An exposed tryptophan, just ahead of the redox-active cysteine pair, is the landmark of this site on a Lachnospiraceae thioredoxin. An 89-residue minibinder lays its β-sheet against it.

Target: MSVMKVTNSNYTQEVLESNVPVLIDFFADWCMPCKMFAPIVDEVAAAHEGKVKVVKINIDDDPELAQEYRVMSIPTLKLVDAKEVKGTNVGAMSKAELESWLLGHGVQL

Starting binder: LEEALRELAEEIAEELNVKLRLYQPGPRDLGGRKYYVYEFVAFDENDEELLSVVYLFEADDENFEERLEEAKEELKEALKERKRRRRRQ

All structures and binding effects here are computed, not measured, and may be mistaken.

The binder's third strand pairs with the target backbone, V54 with target I74 and L56 with target M72. Binder R28, V37, V54 and L56 surround target W30, while the binder's second helix reaches from target M72 to E97. Each step makes substitutions in the incumbent, the best binder so far.

## Step 1

The S52K+L56R variant is predicted to bind about as strongly as the incumbent. K52 touches target P33, as serine did. R56 still meets target W30 and I59 and adds a salt bridge to D60, but loses its backbone hydrogen bond to M72. Gain and loss may cancel, and the starting design stays.

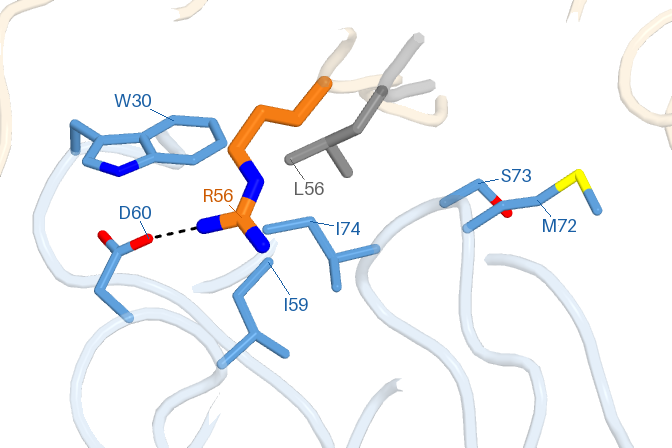
L56R near target W30, I59, D60 and M72, with the old side chain gray, the new one orange and target residues blue. Dashes in these pictures mark polar contacts in a single prediction; the text counts only contacts that most of the models share.

## Step 2

Carrying R28M+E74D, the binder is expected to attach less firmly. M28 still lies against target W30, but without arginine's charge, which can favor an aromatic neighbor. The shorter D74 leaves target M72 and gives up a hydrogen bond to S73. Either substitution could be responsible.

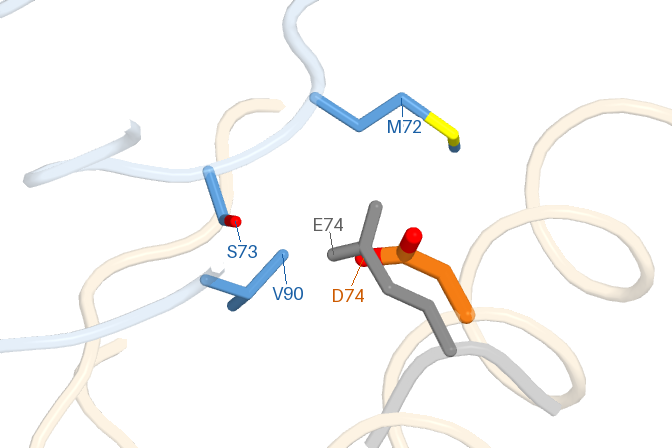
E74D near target M72, S73 and V90.

## Step 3

With E39Q+R85F, predicted binding goes up. Q39 keeps the contact with target P33. Where R85 met only target E97, F85 spreads across A96, E97 and S100, suggesting that a flat ring suits this helix surface. Binder S52 also gains a backbone hydrogen bond to target A92, and R82 reaches target N89 and M93. This becomes the incumbent.

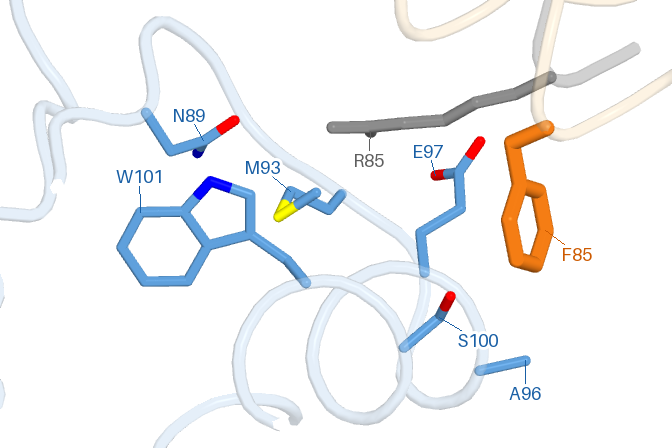
R85F near target A96, E97 and S100.

## Step 4

Set against the incumbent, E74R+F85L binds more weakly in the model. R74 hydrogen-bonds to the backbone of target R70, but brings two positive charges together and loses target S73 and V90. L85 retains only target E97. Repulsion and reduced coverage are both plausible costs.

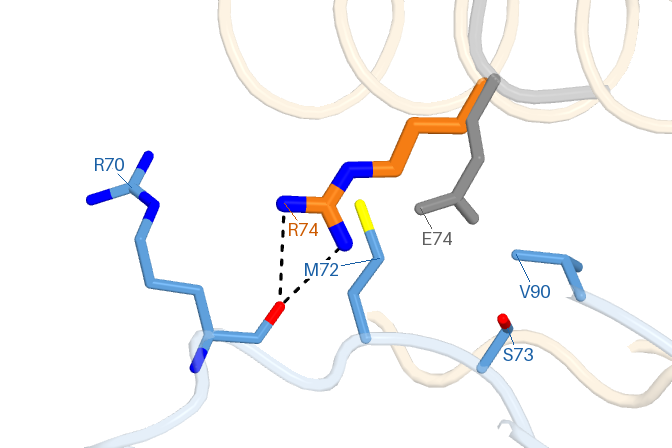
E74R near target R70, M72, S73 and V90.

## Step 5

As for L30F+L56Q+E70A+F85N, the binder is predicted to end up binding worse. F30 and A70 keep their respective partners, target D60 and M72. The polar Q56 holds target W30 but loses I59, S73 and the backbone bond to M72, while N85 makes no lasting contact. Losing these two hydrophobic side chains probably matters most.

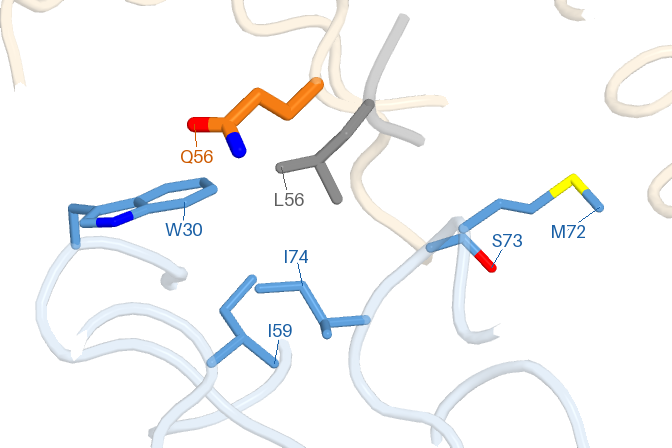
L56Q near target W30, I59, M72 and S73.

## Step 6

For Q39E+Y55R, computed affinity matches the incumbent's, which stays. E39 touches target P33 as glutamine did, and R55 keeps target M72 while losing S73. That position 39 can revert without evident cost hints that F85 drove the earlier gain, although Y55R clouds the comparison.

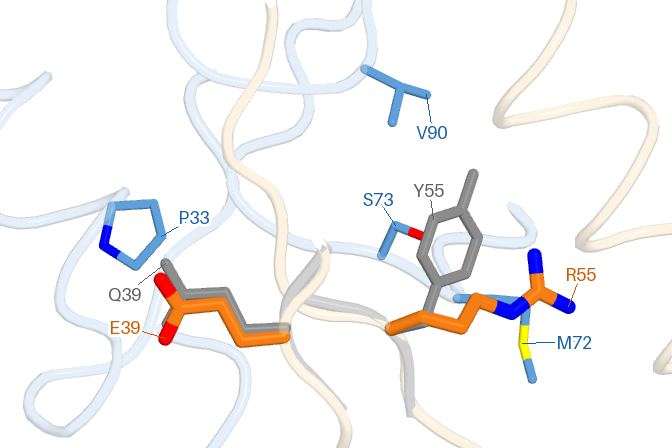
Y55R and Q39E near target P33, M72 and S73.

## Step 7

The L30I+E69R variant appears, by prediction, to bind more strongly than the incumbent. Binder residue 30 moves from the charged target D60 to I59, a more natural partner for a hydrocarbon side chain. Position 69 has no stable target contact before or after, so any contribution is probably indirect. Both are carried forward.

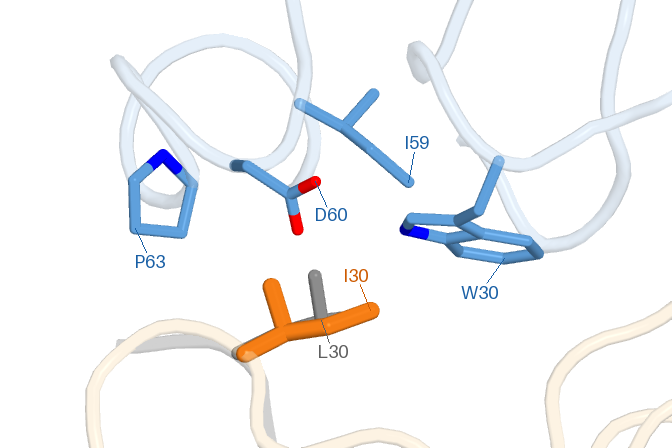
L30I near target W30, I59 and D60.

## Step 8

With G31S+E70H+R82Y+F85M, the binder is expected to hold less firmly. S31, like glycine, only grazes the target, and H70 slips back from target M72. Y82 preserves arginine's hydrogen bonds to target N89 through A92, but M85 keeps only target E97. Binder S52 also loses its backbone bond to target A92. The cause cannot be narrowed to one substitution.

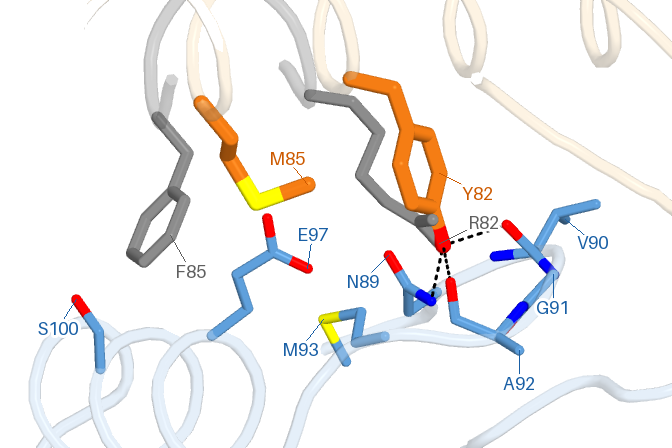
R82Y and F85M near target N89 through M93, E97 and S100.

## Step 9

Under E70N+F85Y, predicted binding stays put. N70 rests on target M72 as glutamate did, and Y85 covers target E97 and S100, though not A96. Another aromatic ring seems acceptable here, but the incumbent is retained.

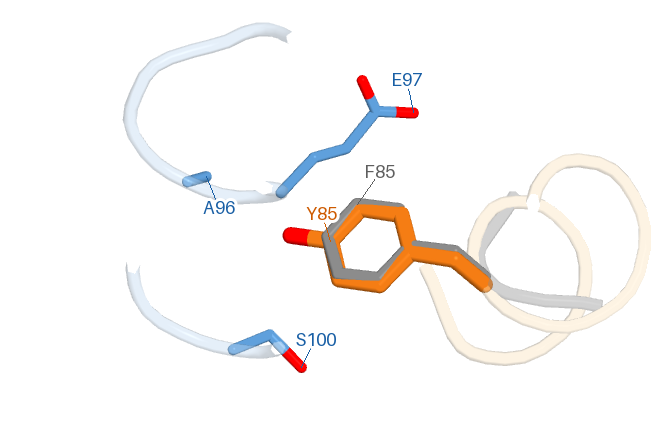
F85Y near target A96, E97 and S100.

## Step 10

Next to the incumbent, Y55W+L56A is modelled as a far weaker binder. W55 keeps tyrosine's contacts with target M72 and S73. A56, however, no longer reaches target W30 and loses the backbone bond to M72, and binder V54 stops packing against target I74. A methyl group is probably too small to support this strand pairing.

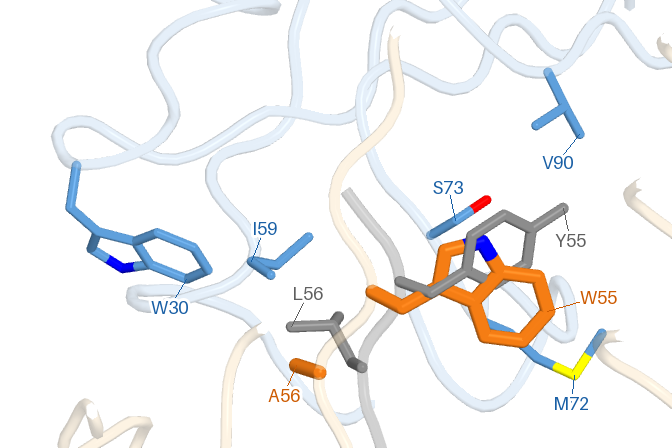
Y55W and L56A near target W30, I59, M72 and S73.

## Step 11

As for R28W+F85Y, the predicted result is far worse binding. W28 still touches target W30, and Y85 covers the same target residues as F85. The contacts do not explain the drop, but Y85 was tolerated in step 9, so suspicion falls on replacing R28.

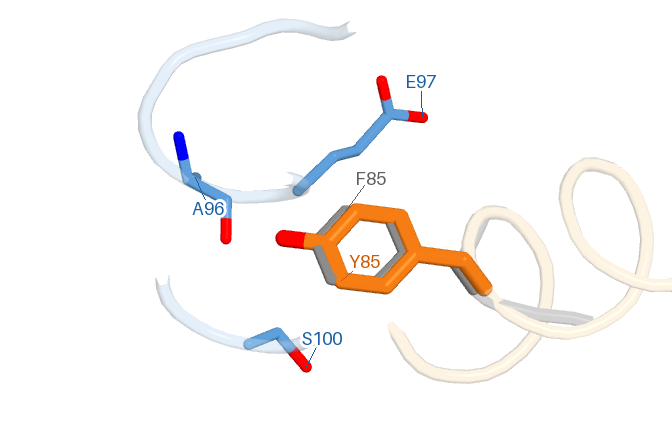
F85Y near target A96, E97 and S100.

## Step 12

R28I+I30M lowers computed affinity. I28 stays on target W30, and M30 adds target D60 to the existing I59 contact, while binder V54 loses its packing with target I74. Once more, a neutral residue at binder position 28 accompanies a decline despite reaching the tryptophan.

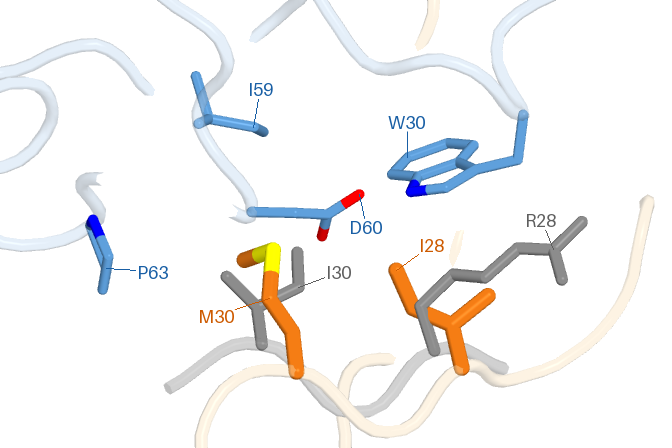
I30M and R28I near target W30, I59 and D60.

## Step 13

The R28Y+V54F+E74D+F85L variant is predicted to bind less strongly than the incumbent. Y28 remains on target W30. F54 keeps its backbone bond to target I74 but no longer packs against it, perhaps being too bulky. D74 retains only target M72, and L85 shifts to target S100 and W101. Any of these could contribute.

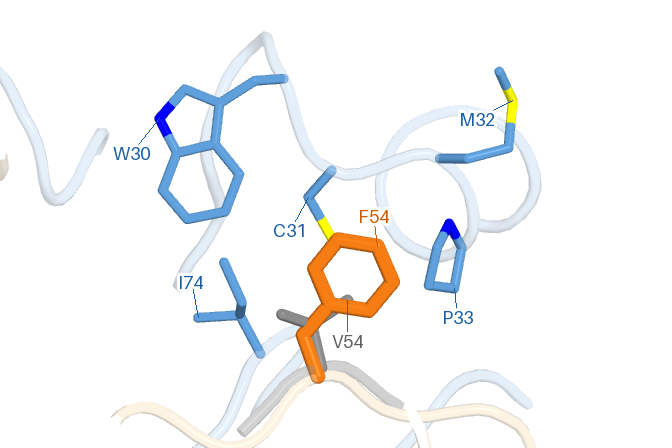
V54F near target W30, C31, P33 and I74.

## Step 14

Carrying I30Y+S52W, the binder is expected to attach far less firmly. Y30 trades target I59 for W30 and D60, hydrogen-bonding to the tryptophan. W52 extends beyond target P33 to M32 and M36. Meanwhile binder Q39, V54 and E74 each lose a packing partner, so the large rings may disturb the central fit.

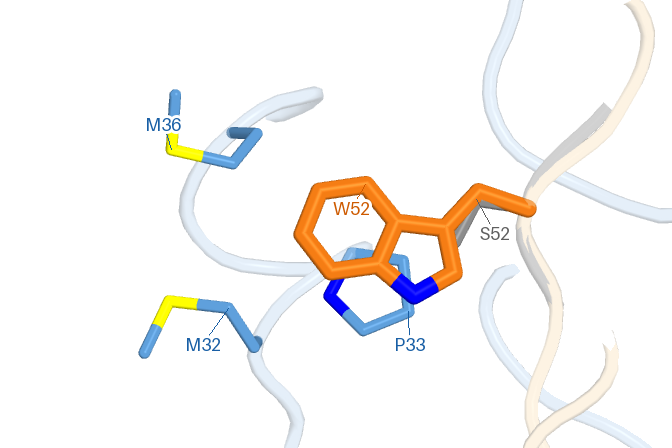
S52W near target M32, P33 and M36.

## Step 15

With R28Y+L51E, predicted binding falls steeply. Y28 again replaces arginine against target W30. E51 stays on target G91 and gains a hydrogen bond to the A92 backbone, but binder R82 loses its own to G91. Desolvating a carboxylate here may be costly, as may the loss of R28.

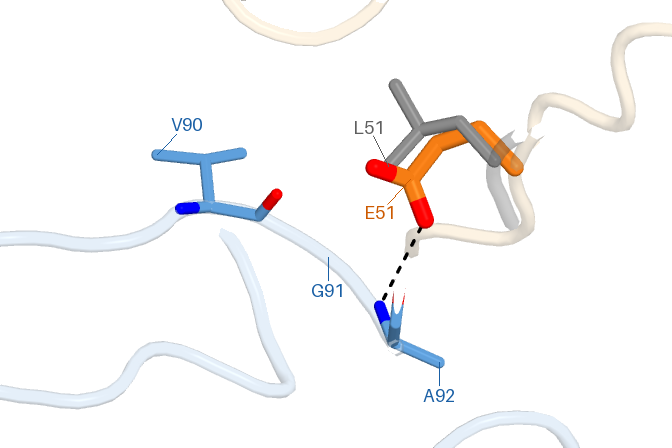
L51E near target V90, G91 and A92.

## Step 16

Compared with the incumbent, P25L+E65D+E74T+R84A binds more tightly in the model. Positions 25, 65 and 84 have no persistent target contact either way. T74 gives up target M72 and S73 and only brushes V90, so glutamate's contacts were evidently dispensable. Binder L56 now packs against target M72, A78 against target V90, and R82 forms a salt bridge with target E97. The binder may be seating better, and all four substitutions are kept.

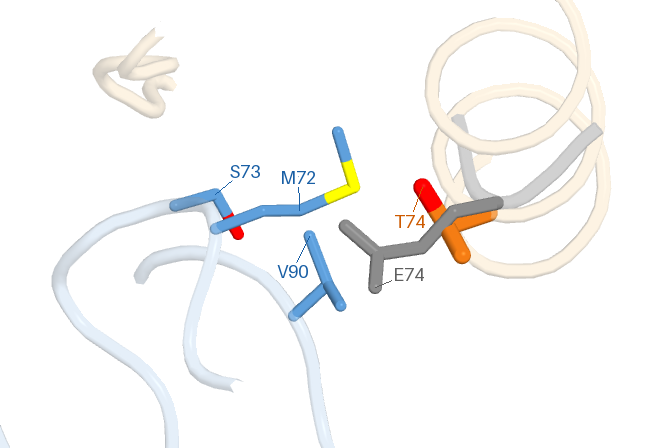
E74T near target M72, S73 and V90.

## Step 17

As for I30L+V37I+L51E+R67K, the binder is predicted to bind worse. L30 returns from target I59 to D60, while I37 and K67 change little. E51 again bonds to the backbone of target A92, but binder S52 and R82 lose their bonds to target A92 and G91, respectively. The glutamate may be disrupting that network.

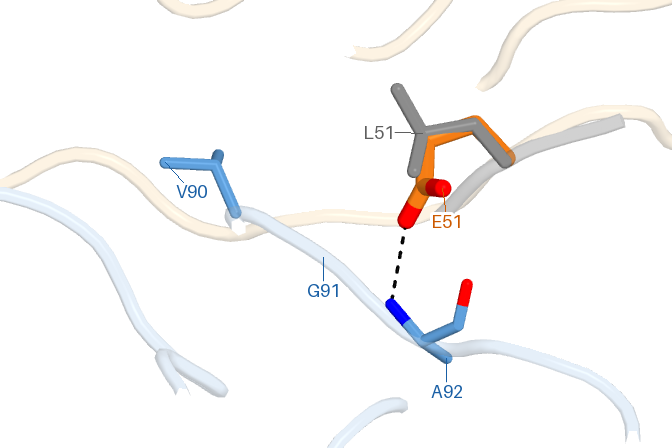
L51E near target V90, G91 and A92.

## What the target wants

The best design comes from step 16 and carries P25L+L30I+E39Q+E65D+E69R+E74T+R84A+R85F. It is predicted to bind far better than the start, with a confidently modelled interface.

Final binder: LEEALRELAEEIAEELNVKLRLYQLGPRDIGGRKYYVYQFVAFDENDEELLSVVYLFEADDENFDERLREAKETLKEALKERKAFRRRQ

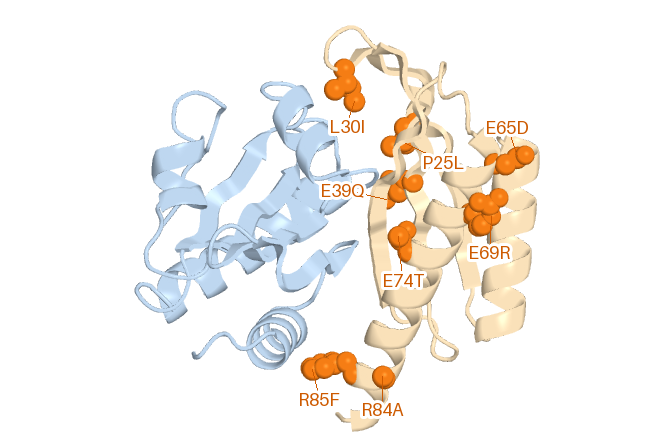
The final complex, with the target pale blue, the binder pale orange and side chains that differ from the start as orange spheres.

The predictions favor a binder strand that bonds to the backbone of target M72, I74 and A92, with moderately sized hydrophobic side chains, V54 and L56, against target W30. Beside them, they favor R28 on that tryptophan and I30 on target I59. Along the binder's helix, they favor R82 bonding to target N89 through A92 and to E97, and an aromatic ring at 85 covering target A96, E97 and S100. Binder positions 39, 55 and 70 look more tolerant, and 74 can be a small threonine.

Although no substitution was tested alone, the predictions argue against replacing R28, shrinking L56, putting glutamate at 51, placing a positive charge near target R70, or crowding binder positions 30, 52 and 54 with large rings. Added contacts seem worthwhile only when the strand pairing and its packing survive.